The starting design is an antibody Fv whose heavy and light variable domains sit together over the loops and a neighbouring helix of PurS, a phosphoribosylformylglycinamidine synthase subunit from Verrucomicrobiota. All structures and outcomes described here are computed, not measured, and real binding may differ.

Target sequence: MKITVFVTPKKNVLDPQGAAVGHAMHSLGFTSAANVRVGKTVEFEVEGQDTPEFRASLDKLCQDLLSNPVIEDFRYEIGA

Starting design: VH: QVQLQQSDAELVKPGASVKISCKASGYDFTDDTLHWVKQKPEQGLEWIGYILPRNGLTKYNEKFKGKATLTADKSSSTAYMQLNSLTSEDSAVYFCKMQALHYWGQGTTLTVSS VL: DIVMTQSQKFMSTSLGNRVSVTCKASQNVNNYLAWFQQKPGQSPKTLIYSASLRHSGVPDRFTGSGSGTDFTLTINNVQSEDLAEYFCQQLANQSPTFGGGTKLEIK

Predicted complex (target, then binder):
């Protein structure tokens, strides 16, 4: 299975990289751009099946290692 | 409007347990960590732990492991904190707090008295 | 755990003055720091998040500065309603600890 985890800063957490990108977008004519956020993607492959037990383990991995849920949100996609 | 409404003050005897509630409205309760904080008179704020209601997973301050148990009911948008084996050291005001927008509940005063 | 130290437990000032409340982290917390105001008998109110951003409805006389380990909350033109205790909190890890607090007294 291919796993893609998306981790983004929470709303109202300052993202300096997002602020810098937003400023640059305004300079390039995207003047209505707002709330620009820059996150990370963690991609990996695992053997096994997409089961409720696997998803519980994946949630724990995301919360304990791949993100900081105090300041970040996460979601994931499970492919073939 | 984001609102966190906590249950009423509790007066309990040592050795008992108590369950404090925090009802959320005005935001997506399931997708944000909800935190609990302890404040004793003349002491600062202590972080107890959080719960992510979407999956029920929790993280605890080591000091409160075994003392506090965090749960959430997604259908009622309500988080709960159970405090076990109460002593006078557990007498405090307890706050719930949503993380994303830093809104606080009004606090629940717990008094443990013999 | 990351220890948050507010070295001044009490501070005294006069109306209209500028006061600075400091907060030091035992290790780098980047900009993941919030400031809270707590008036007697009330729940905390968020003043500053991400070290320097004012929360909704907070007057611009409250400013946050610093990054890494050293942070400052500055209150310009202190008003009588600023009588409160001020706390910092780091949010850089999964154990978001608070500073010990600074009580501001107005003469």
């Amino acid at each position: 299975m291919k796993i893609t985890v998306f981790v983004t800063p929470k709303k109202n957490v300052l993202d300096p990289q997002g602020a810098a990108v937003g400023h640059a977008m305004h300079s390039l004519g995207f003047t209505s751009a707002a709330n620009v956020r820059v996150g990370k993607t963690v991609e990996f492959e695992v053997e096994g099946q997409d089961t409720p037990e696997f998803r519980a383990s994946l949630d724990k991995l995301c919360q304990d290692l791949l993100s900081n849920p105090v300041i970040e949100d996460f979601r994931y996609e499970i492919g073939a | 409007q984001v609102q966190l409404q906590q249950s009423d003050a509790e007066l309990v005897k040592p050795g008992a347990s108590v369950k404090i509630s925090c009802k959320a409205s005005g935001y997506d309760f399931t997708d944000d960590t909800l935190h609990w904080v302890k404040q004793k008179p003349e002491q600062g704020l202590e972080w107890i732990g959080y719960i992510l209601p979407r999956n029920g997973l929790t993280k605890y301050n080591e000091k409160f492991k075994g003392k506090a148990t965090l749960t959430a009911d997604k259908s009622s948008s309500t988080a709960y904190m159970q405090l076990n084996s109460l002593t006078s050291e557990d007498s405090a005001v307890y706050f719930c707090k949503m993380q994303a927008l830093h809104y606080w509940g009004q606090g629940t005063t717990l008094t443990v008295s013999s | 755990d990351i220890v948050m130290t507010q070295s001044q437990k009490f501070m005294s000032t006069s109306l209209g003055n500028r006061v600075s409340v400091t907060c030091k982290a035992s290790q780098n917390v980047n900009n993941y720091l919030a400031w809270f105001q707590q008036k007697p008998g009330q729940s905390p109110k968020t003043l500053i998040y991400s070290a320097s951003l004012r929360h909704s409805g907070v007057p611009d006389r409250f400013t946050g500065s610093g990054s890494g380990t050293d942070f400052t909350l500055t209150i310009n033109n202190v008003q009588s309603e600023d009588l409160a205790e001020y706390f910092c909190q780091q949010l850089a890890n999964q154990s978001p600890t608070f500073g010990g607090g600074t009580k501001l007294e107005i003469k």

Binder residues carry the prefix H: (heavy) or L: (light) and are numbered sequentially along each chain; unprefixed residues belong to the target. CDR-L3 lies along the Asn68–Val70 loop, while CDR-L1 and CDR-L2 cover Val13, Leu14 and Ile71. CDR-H2 reaches the Asp59–Gln63 helix and the strand residue Phe74, CDR-H1 meets Lys10 and Pro69, and CDR-H3 touches Asn12 and Val70. Each candidate is built on, and compared with, the template, the best design so far.

The predicted outcome of L:Ala92Gly is no real change in binding. This CDR-L3 residue hydrogen-bonds to Asn68 through its backbone, which glycine does equally well, so the methyl group appears dispensable.

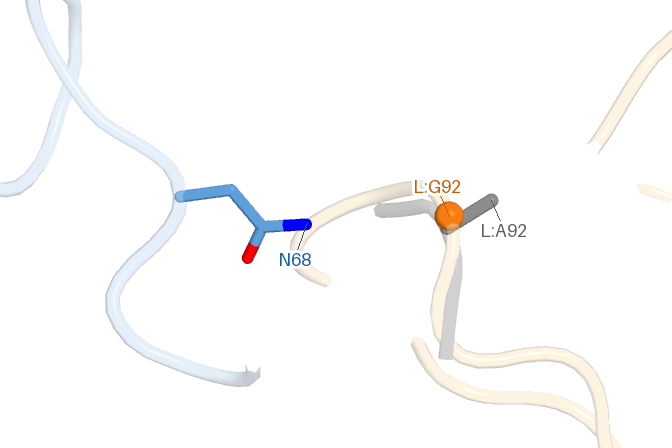
L:Ala92Gly beside Asn68, with the old side chain in gray, the new in orange and the target in blue. Throughout, dashed lines are the polar contacts of just the one model drawn; the description keeps to bonds found in a majority of the models.

In silico, the affinity of H:Tyr50Asp + H:Leu57Ile declines sharply. In the template, these CDR-H2 residues rest on Val70 and on Asp59, Lys60 and Gln63, respectively; the candidate cannot be placed reliably. Putting a charge where a ring covered Val70 is a plausible cause, though the swaps are not separated.

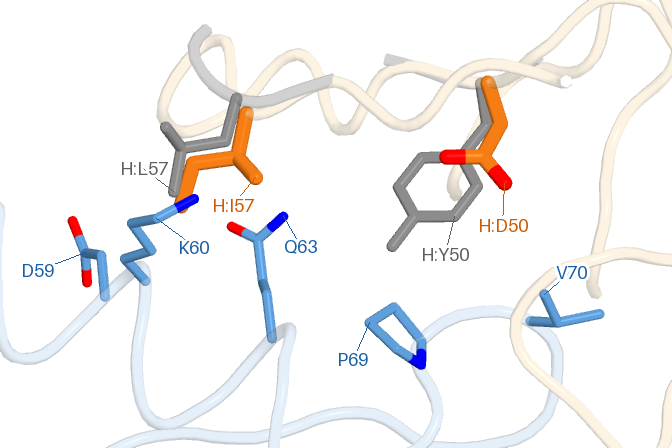
H:Tyr50Asp + H:Leu57Ile laid onto the template's pose, with Asp59, Lys60, Gln63, Pro69 and Val70.

For L:Leu91Met, the prediction is unchanged binding. The backbone hydrogen bond from CDR-L3 to Asn68 survives, while the side chain moves from Val70 to Ile71, apparently trading one hydrophobic contact for a comparable one.

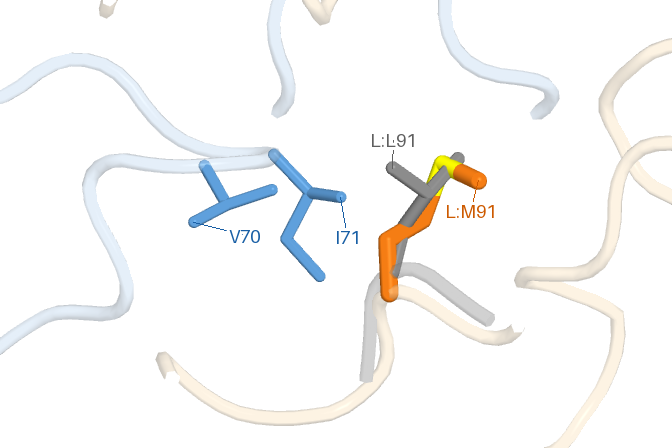
L:Leu91Met with Val70 and Ile71.

With H:Asn55His, the predicted strength of binding grows. Asparagine only grazes the target from CDR-H2, whereas the histidine ring lies against Asp59 and Phe74, probably filling the space between helix and strand better. Elsewhere, the backbones of H:Thr58 and H:Ala100 gain hydrogen bonds to Gln63 and Asn12, and H:Lys59 forms a salt bridge with Asp64, although CDR-L3 loses some contact. This candidate becomes the template.

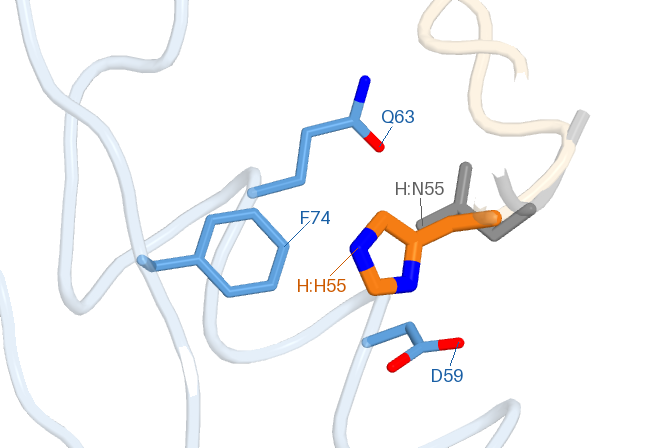
H:Asn55His with Asp59, Gln63 and Phe74.

With H:His55Tyr + L:Gln94His, binding is expected to stay level. Tyrosine keeps the contacts with Asp59 and Phe74 and adds a hydrogen bond to the Phe74 backbone. In CDR-L3, histidine preserves glutamine's bond to the Gln63 backbone, adds one to that of Ser67, and leans on Asn68 instead of Pro69. Both seem workable substitutes, but neither is retained.

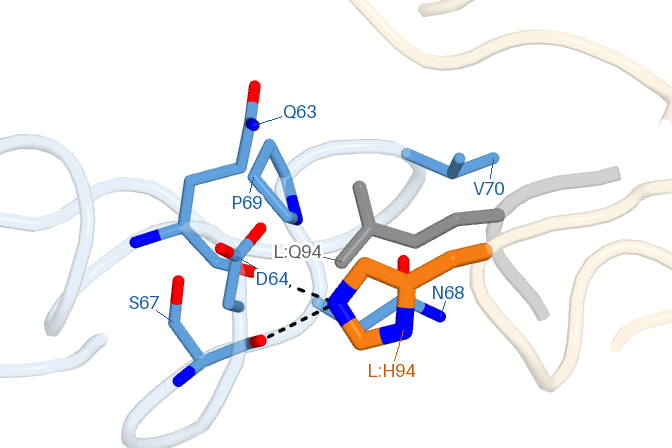
L:Gln94His with Gln63, Asp64 and Ser67 to Val70.

L:Tyr32Lys + L:Tyr49Lys signals a possible loss of affinity. In CDR-L1, L:Tyr32 spans Val13 and Ile71, but lysine reaches only Ile71; the framework swap largely gives up contact with Asn12. A flexible, charged chain is probably a poor cover for the hydrophobic pair, although either swap may contribute.

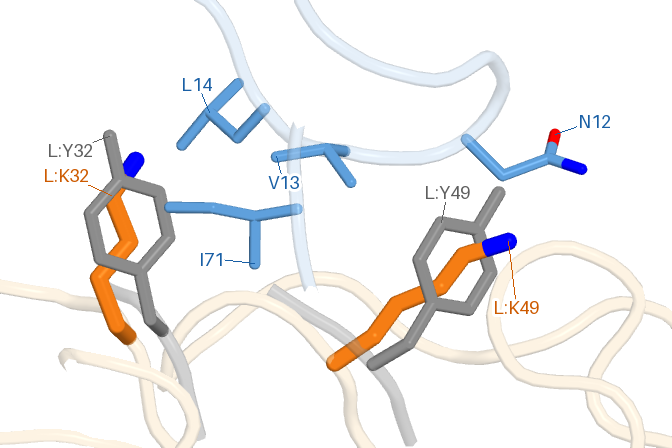
L:Tyr32Lys + L:Tyr49Lys with Asn12, Val13, Leu14 and Ile71.

The computed outcome of H:Ala100Asn is a large loss of binding. Alanine in CDR-H3 bonds to Asn12 through its backbone; asparagine instead presses against Lys10 and Val13 and bonds to the Val70 backbone. Meanwhile CDR-H2 loses contacts with Asp59 and Lys60, suggesting that the larger polar group unsettles the overall fit.

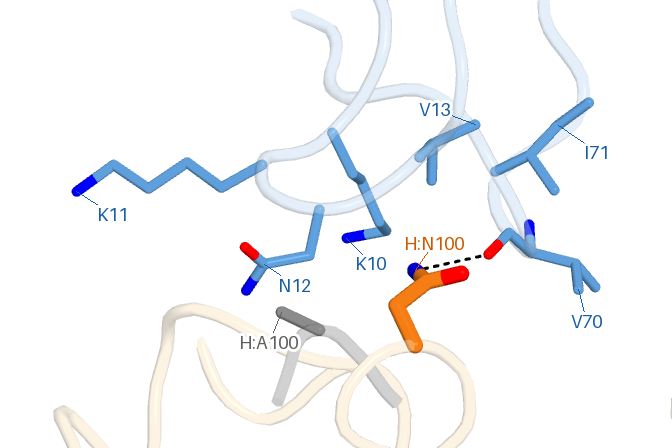
H:Ala100Asn with Lys10 to Val13, Val70 and Ile71.

The modelled affinity of H:Thr58Leu + L:Leu53Phe is on par with the template. The CDR-H2 position bonds to Gln63 through its backbone with either side chain, and in CDR-L2 phenylalanine simply takes over leucine's contact with Leu14.

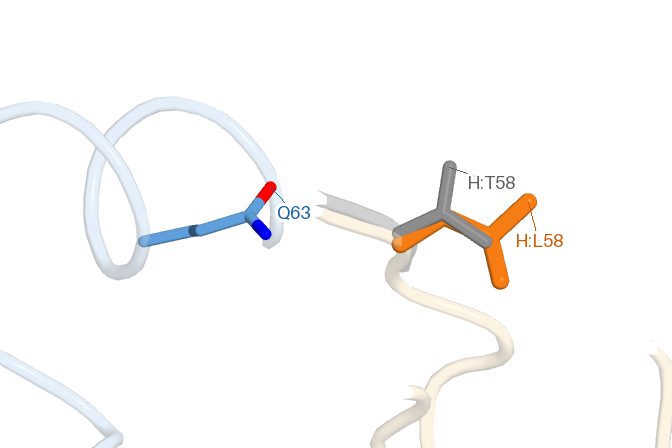
H:Thr58Leu with Gln63.

For H:Leu52Ile + L:Tyr32Ile, the prediction is greatly reduced binding. The original residues contact Phe74 (from CDR-H2) and Val13 and Ile71, and the candidate has no dependable binding mode. Both replacements are hydrophobic, so shape may matter as well, at one position or both.

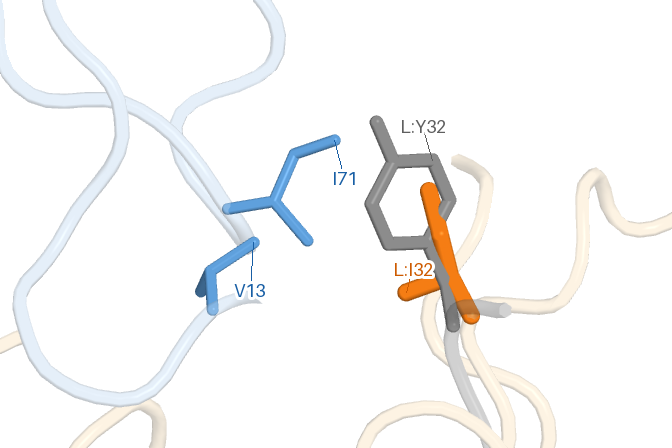
L:Tyr32Ile with Val13 and Ile71.

With H:Asp32Trp + L:Leu53Trp, the predicted strength of binding shrinks markedly, and the Fv finds no clear placement. Bulky rings replace the CDR-H1 residue that forms a salt bridge with Lys10 and the leucine on Leu14. Crowding or the lost charge could be responsible.

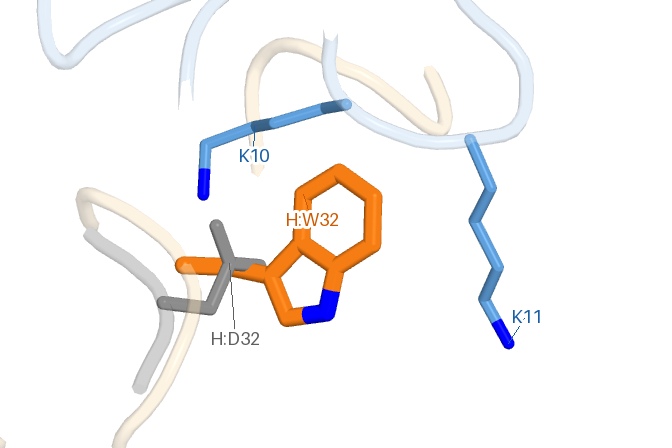
H:Asp32Trp with Lys10 and Lys11.

With H:Thr33Ile, binding is expected to decrease. Isoleucine extends this CDR-H1 contact from Pro69 to Val70, but the H:Lys59–Asp64 salt bridge and a bond from L:Ser50 to the Asn12 backbone disappear. The extra bulk may shift the Fv at a cost elsewhere.

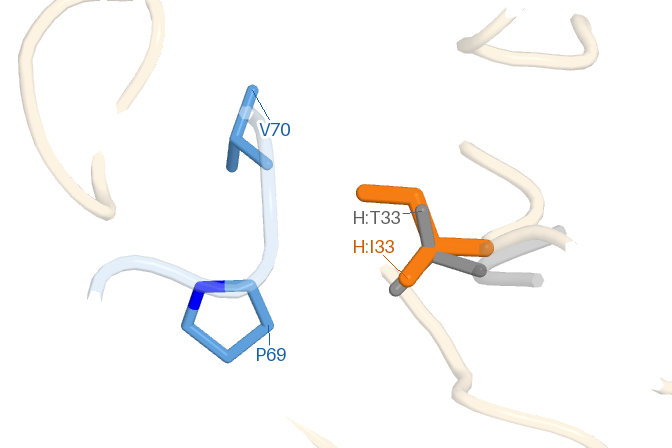
H:Thr33Ile with Pro69 and Val70.

L:Tyr49Glu + L:Leu53Gly probably leaves affinity unchanged. Glutamate scarcely reaches Asn12 and glycine lets go of Leu14, so the original contacts appear peripheral. By inference, L:Tyr32Lys is the likelier source of the earlier loss with paired lysines.

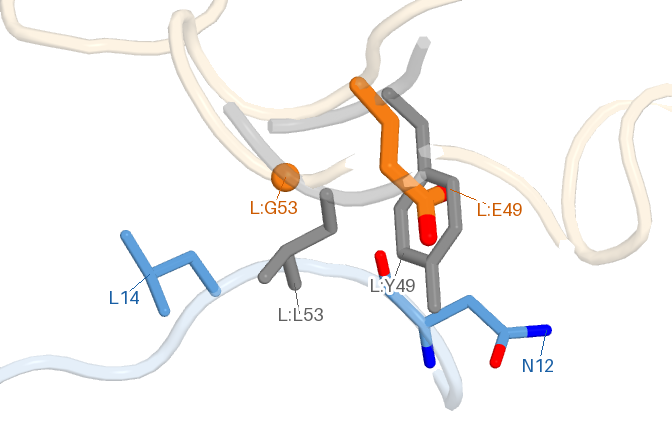
L:Tyr49Glu + L:Leu53Gly with Asn12 and Leu14.

The predicted outcome of H:Gln99Gly + H:Leu101Glu is a gain in binding. In CDR-H3, glycine surrenders most of glutamine's contact with Val70, while glutamate lies against Asn12 and hydrogen-bonds to it, where the template's leucine makes little contact. A polar partner should suit that amide, though glycine may also help by making room. Lys10 exchanges its salt bridge with H:Asp32 for a bond to the H:Asp31 backbone. Both swaps enter the template.

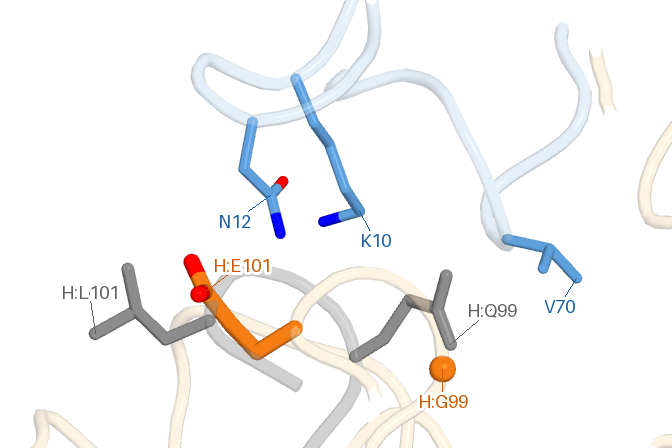
H:Gln99Gly + H:Leu101Glu with Lys10, Asn12 and Val70.

In silico, the affinity of H:Asp32Gly + H:Leu57Val + L:Gln94Val falls steeply, and no credible complex emerges. H:Asp32 now only brushes Lys10, but valine shortens the side chain lying on the helix at H:57 and cannot reproduce the bonds of L:Gln94 to the Gln63 and Ser67 backbones. Any of these swaps could contribute.

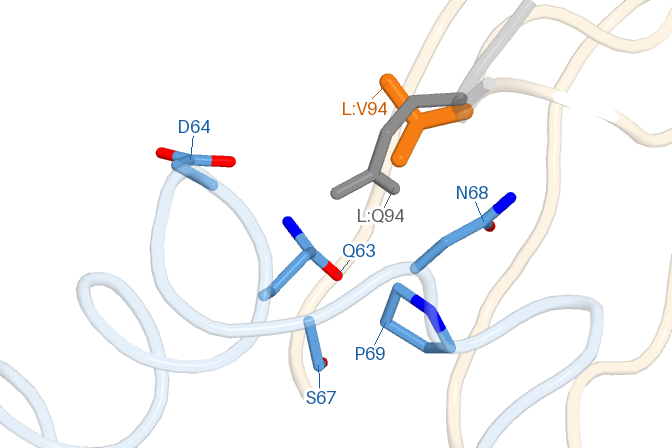
L:Gln94Val with Gln63, Asp64 and Ser67 to Pro69.

For H:Glu101Asp + L:Asn31Gln + L:Ser50Asp, the prediction is similar binding. The shorter acid still engages Asn12. In CDR-L1, glutamine turns a marginal contact into a bond to the Leu14 backbone and contact with Pro16. In CDR-L2, aspartate keeps serine's hold on Leu14 and adds Val13, while L:Leu53 loses Leu14. These additions bring no evident net benefit.

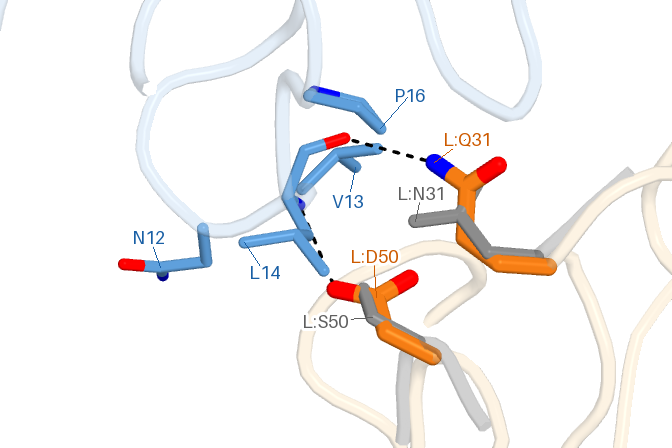
L:Ser50Asp + L:Asn31Gln with Asn12, Val13, Leu14 and Pro16.

With H:Tyr50Arg + L:Tyr32Ala + L:Ser50Arg, the predicted strength of binding drops greatly, leaving the placement uncertain. The candidate removes the ring that covers Val70 and now bonds to Gln63, removes the ring over Val13 and Ile71, and puts a long cation beside Leu14. Uncovering hydrophobic surface is a likely, but not isolated, cause.

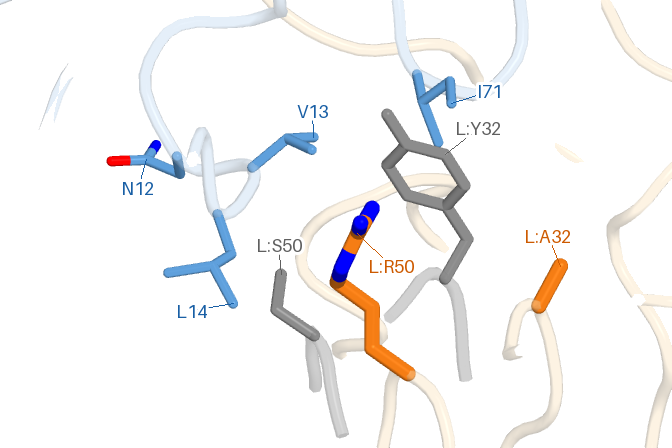
L:Ser50Arg + L:Tyr32Ala with Asn12, Val13, Leu14 and Ile71.

With H:Thr33Ser + L:Asn31Val + L:Asn93Gln, binding is expected to increase. Valine settles on Leu14 and Pro16, nonpolar residues that asparagine only skims. Serine withdraws from Pro69, and H:Leu52 moves onto it from Phe74, while CDR-L3 position 93 remains marginal near Asn68. The hydrophobic match at L:31 is an appealing explanation, but the gain belongs to the swaps jointly, and all are kept.

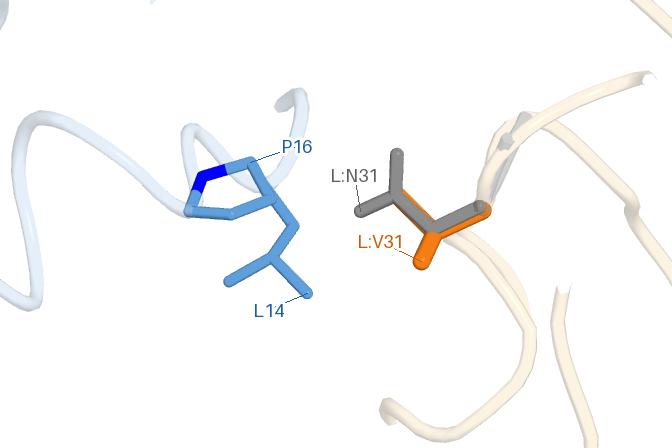
L:Asn31Val with Leu14 and Pro16.

This candidate is the best overall, with a confidently modelled interface and much stronger predicted binding than the starting design. It carries H:Thr33Ser + H:Asn55His + H:Gln99Gly + H:Leu101Glu + L:Asn31Val + L:Asn93Gln.

Final design: VH: QVQLQQSDAELVKPGASVKISCKASGYDFTDDSLHWVKQKPEQGLEWIGYILPRHGLTKYNEKFKGKATLTADKSSSTAYMQLNSLTSEDSAVYFCKMGAEHYWGQGTTLTVSS VL: DIVMTQSQKFMSTSLGNRVSVTCKASQNVNVYLAWFQQKPGQSPKTLIYSASLRHSGVPDRFTGSGSGTDFTLTINNVQSEDLAEYFCQQLAQQSPTFGGGTKLEIK

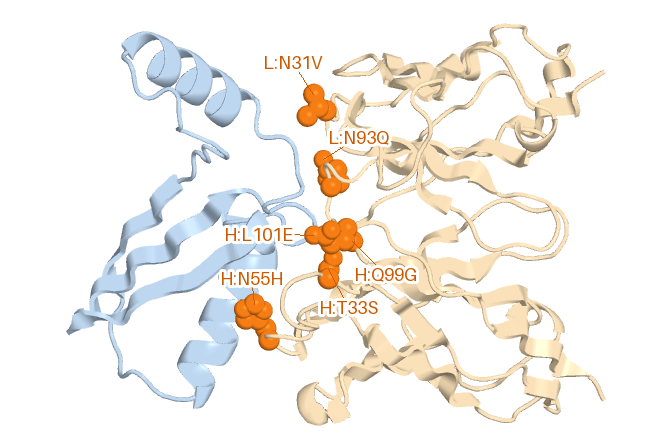
The whole final complex, with the target in pale blue, the binder in pale orange and side chains that differ from the start as orange spheres.

The predictions favor a binder that covers this target's hydrophobic loop residues while satisfying the polar groups around them. That means tyrosine at L:32 over Val13 and Ile71, tyrosine at H:50 over Val70, and leucines at H:52 on Pro69 and H:57 on the helix. Every candidate replacing one of these fares worse, although always alongside other swaps. A ring at H:55 suits Phe74, an acid at H:101 suits Asn12, and valine at L:31 suits Leu14 and Pro16. Glutamine or histidine at L:94 and serine or aspartate at L:50 bond to the target's backbone, while the main chain at H:58, L:91 and L:92 supplies bonds that tolerate some side-chain variation. The predictions argue against enlarging H:33 or H:100, and for caution with drastic swaps at H:32 or charges in place of the central tyrosines: added contacts do not help if they disturb the rest of the fit.